Nanobody mutants against a Mesorhizobium avidin family protein

The target was an avidin family protein from an unclassified Mesorhizobium, possibly a single domain of it. The binding site spanned several strands and their neighboring loops.

Target sequence: MSWLGTWRNQYGSVVEITGEEGGRISGTFRTALEDSAFFGMTVPLFGACHGDVIGFTCAAEGRVGAAAVSYTGILRNGKLEMLWHTVADAALSAEKEGAPARARKLPAWRAFGTSLDSFERVS

Starting nanobody (VHH) sequence: QLQLVESGGGLVQAGGSLRLSCTASGSTFRMGWFRQGPGKEREFVAVILVFDGITYYVDSVKGRFTISRDNAKNTLYLQMNSLKSEDTAVYYCAAEKKFSVIPKLYWGKGTRVTVSS

Backbone model:
Amino acid sequence: MSWLGTWRNQYGSVVEITGEEGGRISGTFRTALEDSAFFGMTVPLFGACHGDVIGFTCAAEGRVGAAAVSYTGILRNGKLEMLWHTVADAALSAEKEGAPARARKLPAWRAFGTSLDSFERVS
Amino acid sequence: QLQLVESGGGLVQAGGSLRLSCTASGSTFRMGWFRQGPGKEREFVAVILVFDGITYYVDSVKGRFTISRDNAKNTLYLQMNSLKSEDTAVYYCAAEKKFSVIPKLYWGKGTRVTVSS
Repeated sequence: MSWLGTWRNQYGSVVEITGEEGGRISGTFRTALEDSAFFGMTVPLFGACHGDVIGFTCAAEGRVGAAAVSYTGILRNGKLEMLWHTVADAALSAEKEGAPARARKLPAWRAFGTSLDSFERVS
Repeated sequence: QLQLVESGGGLVQAGGSLRLSCTASGSTFRMGWFRQGPGKEREFVAVILVFDGITYYVDSVKGRFTISRDNAKNTLYLQMNSLKSEDTAVYYCAAEKKFSVIPKLYWGKGTRVTVSS
């Protein structure tokens, strides 16, 4: 089984795997989520695969600040079930209520997120 | 709009305990407690990530306060033990509906905790 190709999640975000050699993978990630650090960007991804399991990471300067997201997943019944973890260096916030929002560094308790995505292969 | 309703505040002597509750009207990604003491700015107390239950606390409450959540009731708790006079504040429930670099925070109206010495 080859991981090469285009994969799309339940929100419309796209992973394109363009390289697969010796258990190493490479490609690009493009999020459909408008409030994501990477919205409007195509970011490179790199990772590894073995059999039906895969893992990869993106890291780049996003629209508000630096961010990273990592995925690990398993292919079952044509669905790639993935767990993701993300970190963002900054987010938009106002210093005081009513003040204009600006990029502000996130403390550790707010900088991280995790959840699930389900991807399917598309053409 | 996500609505948050707190309860459980009151007057307690130093060394005592209180349990705060906050019920959310919809799904959440991260829930937490903040507090604002007299003449002070609102400060972070504790947070829980709903997906995996990972928690964070401000150093001054570690070992004394425990944040937890009942998924079935969509209710957040803060168990406050070994209360000190400096814990006196209005406690606010806060929530986010998703991870975002353009976040929207939702707030409850707050519940007052007074710790008498």

Residues are numbered sequentially along each chain, with no antibody scheme applied. The target's strands contributed Leu83, Trp84, Thr86, Ala88, Ala90 to Ser93, and Phe112 to Leu116. Its loops added Asp35 to Ala37, Arg63, Val64, Ala94, and Ala108 to Ala111, a stretch containing Trp109 and Arg110.

All structures and binding effects here were computed, and none was measured. Each mutant was made from the best design so far, called the parent, and replaced it only if predicted to bind better.

1. The double mutant V47F and V101M was predicted to bind far worse than the starting parent. Binder Val47, at the edge of CDR2, had rested against target Trp109. Binder Val101, in CDR3, had made backbone hydrogen bonds with target Asp35 and Leu92 while nestling among Ser36, Ala37, Arg63 and Val64. Both replacements were larger, but the mutant could not be placed reliably, and this result alone could not separate their effects.

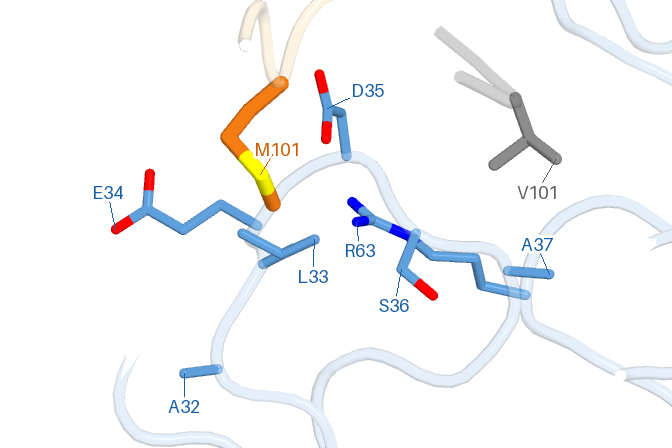
V101M in the double mutant, overlaid on the parent's pose near target Asp35, Ser36, Ala37 and Arg63, with the old side chain gray, the new one orange and target residues blue. These views use one predicted model apiece and draw its polar contacts as dashes; a bond that most other predictions lack is treated as absent in the text.

2. V101M alone, placed in the parent, appeared strongly unfavorable to predicted binding. Again no trustworthy complex emerged, so methionine was sufficient for a large loss without V47F. Its long, flexible side chain may have fitted poorly between the target loops that held the compact valine.

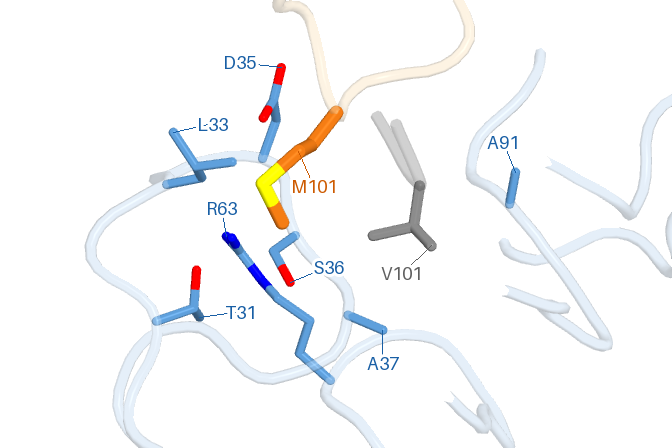
V101M overlaid on the parent's pose, near target Asp35, Ser36, Ala37, Arg63 and Ala91.

3. With F51G, predicted affinity fell sharply. Binder Phe51, in CDR2, had lain across target Leu83, Thr114, Ser115 and Leu116. The mutant's placement was uncertain, but glycine presumably left this strand surface uncovered and may also have loosened the binder loop.

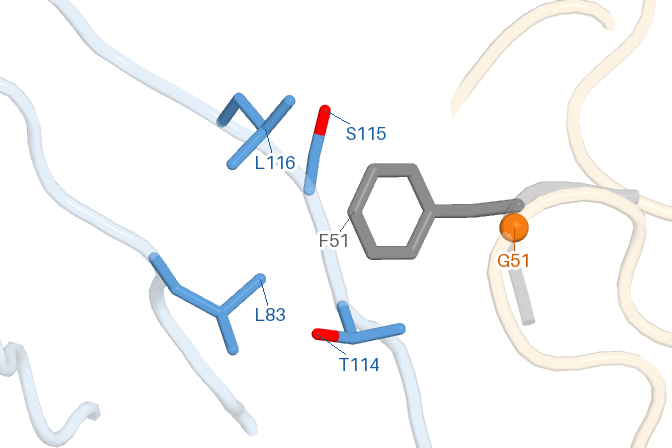
F51G beside target Leu83, Thr114, Ser115 and Leu116.

4. When Y56R was made, computed binding went far down. Binder Tyr56, just past the CDR2 loop, had leaned on target Ala108 and Trp109. No dependable arrangement was found for the mutant. A positive charge probably suited this nonpolar patch much less than an aromatic ring did.

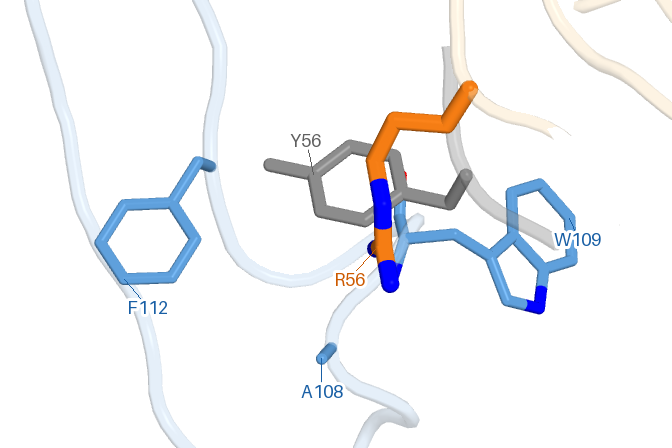
Y56R beside target Ala108, Trp109 and Phe112.

5. For F51L, the prediction was weaker binding, a milder setback than with glycine. The complex was too uncertain to assign new contacts. Leucine kept the position hydrophobic, but likely covered less of the patch around target Leu83 and Leu116 than the broad phenyl ring had.

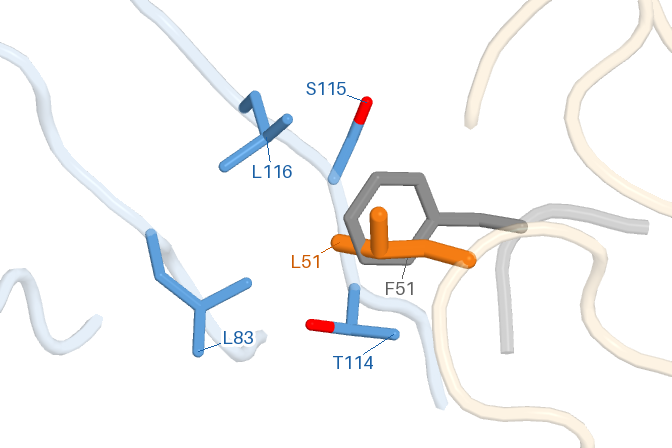
F51L beside target Leu83, Thr114, Ser115 and Leu116.

6. With L105F, the mutant ranked above the parent in predicted binding and became the new parent. Binder Leu105, near the end of CDR3, had touched only target Arg110, whereas phenylalanine reached Trp109 as well. An aromatic ring can pack well against both tryptophan and arginine, which plausibly outweighed a lost contact between binder Ile102 and target Leu92.

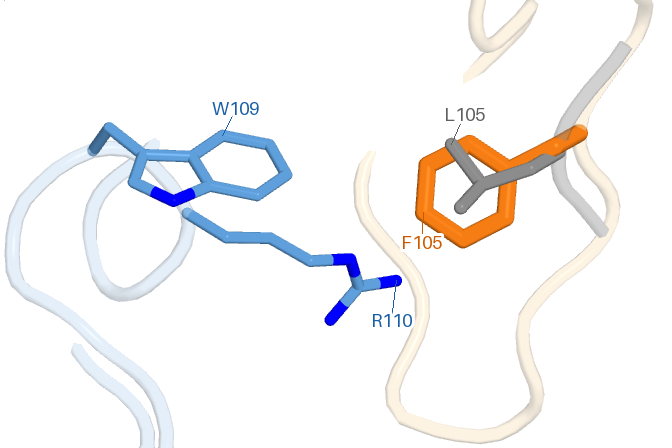
L105F beside target Trp109 and Arg110.

7. The Y56M mutant was expected to bind about as well as the parent, which kept its tyrosine. Methionine preserved the contacts with target Ala108 and Trp109 and added Phe112, while binder Arg30 gained contact with target Trp109. The additions brought no clear benefit, but a ring was apparently dispensable here.

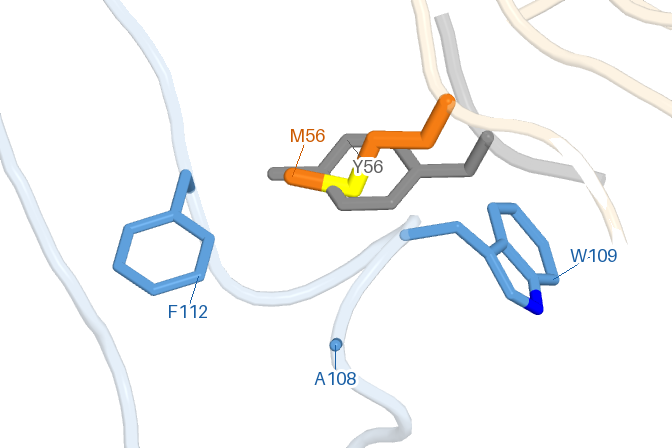
Y56M beside target Ala108, Trp109 and Phe112.

8. V101I seemed inconsequential for predicted binding and was not kept. Isoleucine retained the backbone hydrogen bonds to target Asp35 and Leu92 and the packing against Ala37, Arg63 and Val64, trading Ala91 for Ser36. The space evidently accommodated a slightly larger branched side chain.

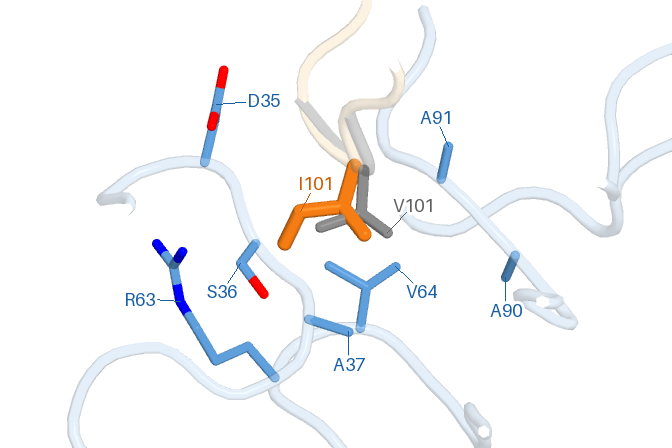
V101I among target Asp35, Ser36, Ala37, Arg63, Val64 and Ala91.

9. With V101L, modelled affinity stayed about where it was, so valine remained. Leucine kept the backbone bonds and its contacts with target Arg63 and Val64, but lost Ala37 and Ala91. Binder Ile102 meanwhile exchanged target Asp35 for Leu92. Branched aliphatic residues thus seemed interchangeable at 101. Since methionine is similar in size to leucine, its failure may have reflected shape or the earlier parent, which lacked Phe105.

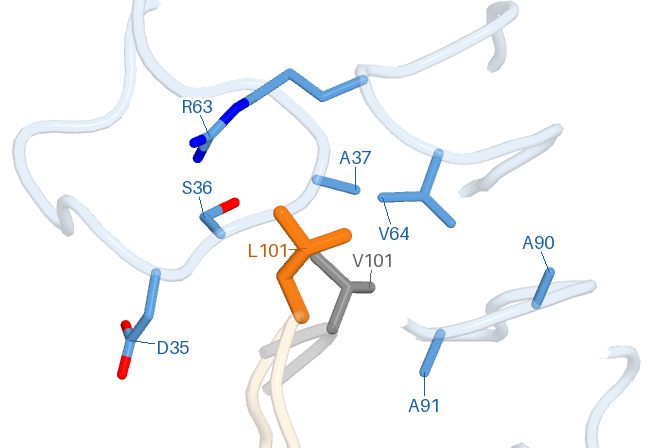
V101L among target Asp35, Ala37, Arg63, Val64 and Ala91.

10. Making F99L sent predicted binding steeply down. Binder Phe99, in CDR3, had sat against target Thr86, Ala88, Ala111, Phe112 and Gly113. Leucine held on to Thr86 and Gly113 and picked up Trp84 but lost the rest, and binder Val101 lost target Ala91. The small residues lining this surface probably left a hollow that a flat ring filled better.

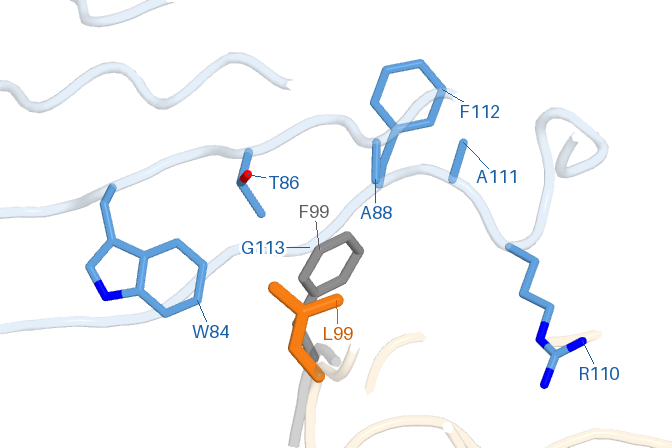
F99L among target Trp84, Thr86, Ala88, Ala111, Phe112 and Gly113.

11. For F51S, the computed verdict was much worse binding. The mutant had no reliable placement, and a small polar side chain was unlikely to replace the ring's packing on target Leu83 and Thr114 to Leu116. Together with glycine and leucine, serine suggested that this position needed hydrophobic bulk.

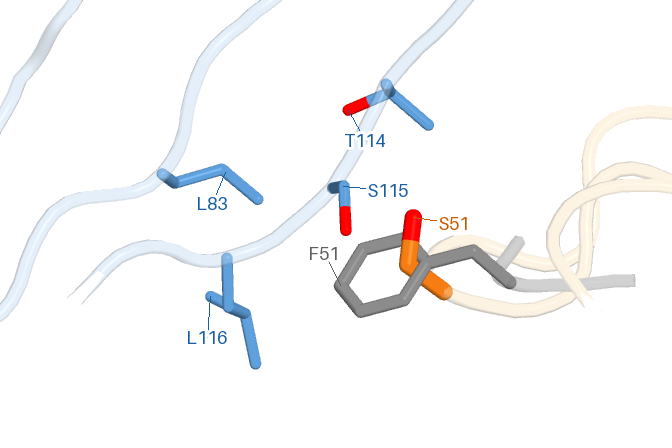
F51S beside target Leu83, Thr114, Ser115 and Leu116.

12. With F99G, the mutant ranked far below the parent in predicted binding. The ring that had covered target Thr86, Ala88 and Ala111 to Gly113 was gone, and no convincing complex formed. Added loop flexibility may have contributed, but the leucine result pointed to lost packing.

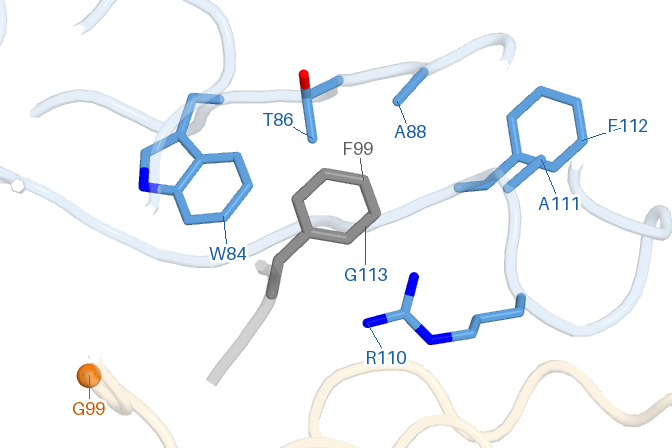
F99G overlaid on the parent's pose, near target Thr86, Ala88, Ala111, Phe112 and Gly113.

13. The double mutant V47I and Y56L was predicted to bind far worse. Both binder positions still touched target Trp109, and the only contact lost was between position 56 and target Ala108. So small a change did not readily explain the size of the drop, and neither mutation was tested alone.

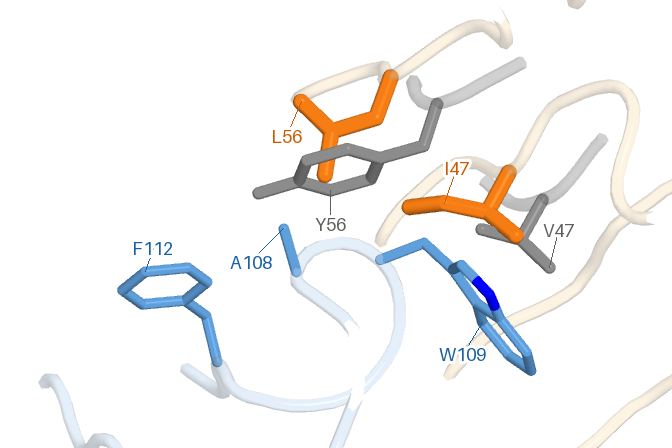
V47I and Y56L beside target Ala108, Trp109 and Phe112.

14. R30E appeared highly unfavorable to modelled binding. Binder Arg30, in the CDR1 region, had lain against target Arg110 and hydrogen bonded to the backbone of target Phe112. An acid near Arg110 might look attractive, yet the mutant could not be positioned with confidence. Glutamate is shorter and cannot donate hydrogen bonds as arginine does, which may have mattered more than charge.

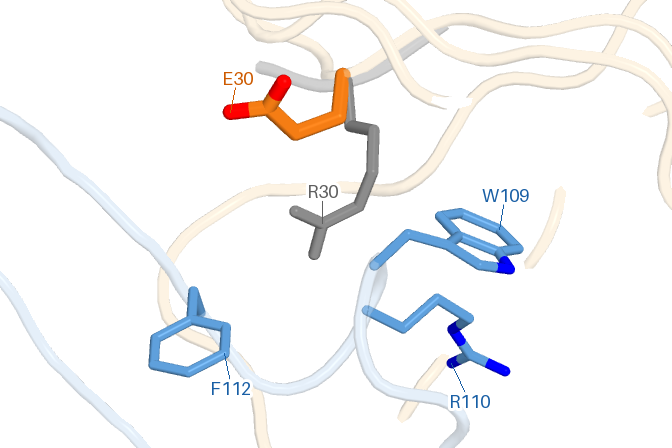
R30E beside target Trp109, Arg110 and Phe112.

15. With P103G, predicted affinity rose, and the mutation joined L105F in the parent. At this CDR3 position, proline and glycine alike only grazed target Leu92 and Arg110. The gains came elsewhere: binder Arg30 formed a hydrogen bond to the backbone of target Arg110, and binder Ile102 regained target Leu92. Removing proline's rigid ring may have let the loop settle more comfortably.

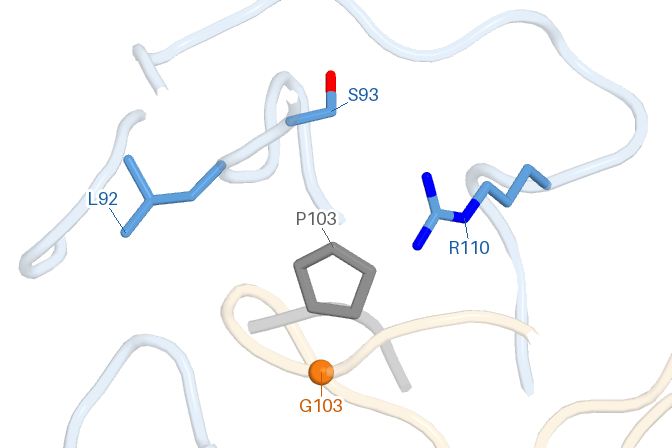
P103G beside target Leu92, Ser93 and Arg110.

16. When L49Q and G103E were made together, computed binding went up, and both were carried forward. In CDR2, binder Leu49 had scarcely reached target Phe112 and Gly113, whereas glutamine hydrogen bonded to the Phe112 backbone. Binder Glu103 replaced glycine's faint contacts with a backbone hydrogen bond to target Leu92, packing against Ser93 and Arg110, and a salt bridge to Arg110. Binder Val101 also gained target Ser36, while binder Ser100 lost a hydrogen bond to target Asp35. The new polar pairings plausibly helped, but neither mutation could be credited separately.

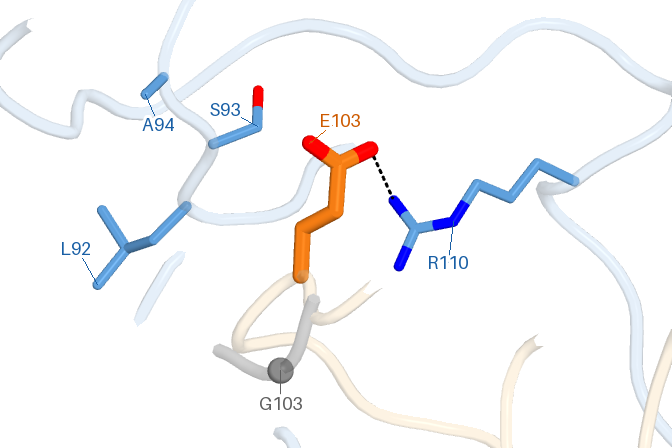
G103E beside target Leu92, Ser93, Ala94 and Arg110.

17. For I102T, the prediction was weaker binding, and the parent stood. Binder Ile102, in CDR3, had rested against target Asp35 and Leu92. Threonine swapped that packing for a hydrogen bond to Asp35, and binder Glu103 lost its packing and salt bridge with target Arg110. Isoleucine may therefore have helped hold its neighbor in position.

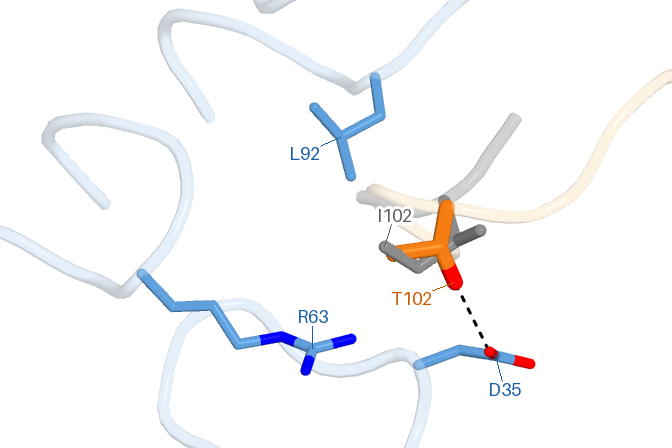
I102T beside target Asp35, Arg63 and Leu92.

The best design overall was mutant 16, which differed from the start by L49Q, P103E and L105F. It was predicted to bind far better than the start, and its interface was modelled with confidence.

Final nanobody sequence: QLQLVESGGGLVQAGGSLRLSCTASGSTFRMGWFRQGPGKEREFVAVIQVFDGITYYVDSVKGRFTISRDNAKNTLYLQMNSLKSEDTAVYYCAAEKKFSVIEKFYWGKGTRVTVSS

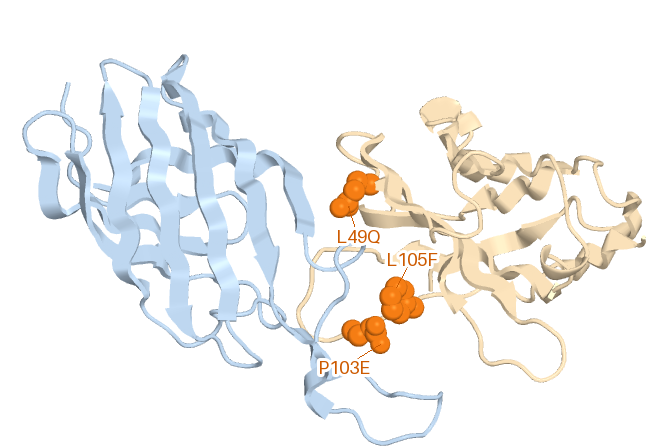
The whole final complex, with the target pale blue, the binder pale orange, and the side chains from L49Q, P103E and L105F as orange spheres.

Against this target, the predictions favored phenylalanine at binder positions 51 and 99 to cover the strand surface, and at 105 to span target Trp109 and Arg110. Binder Phe34, Phe44, Val47 and Tyr56 also surrounded Trp109, although the first two were never varied, and methionine served about equally at 56. Along CDR3, they favored a branched aliphatic residue at 101, with its backbone bonded to target Asp35 and Leu92, and isoleucine over threonine at 102. The preferred polar residues were Arg30 and, as a pair, Gln49 and Glu103, which between them engaged the target's exposed backbone and Arg110.

The predictions disfavored smaller side chains at 51 or 99, arginine at 56, glutamate at 30, proline at 103, the combination of V47I and Y56L, and, at least in the starting background, methionine at 101.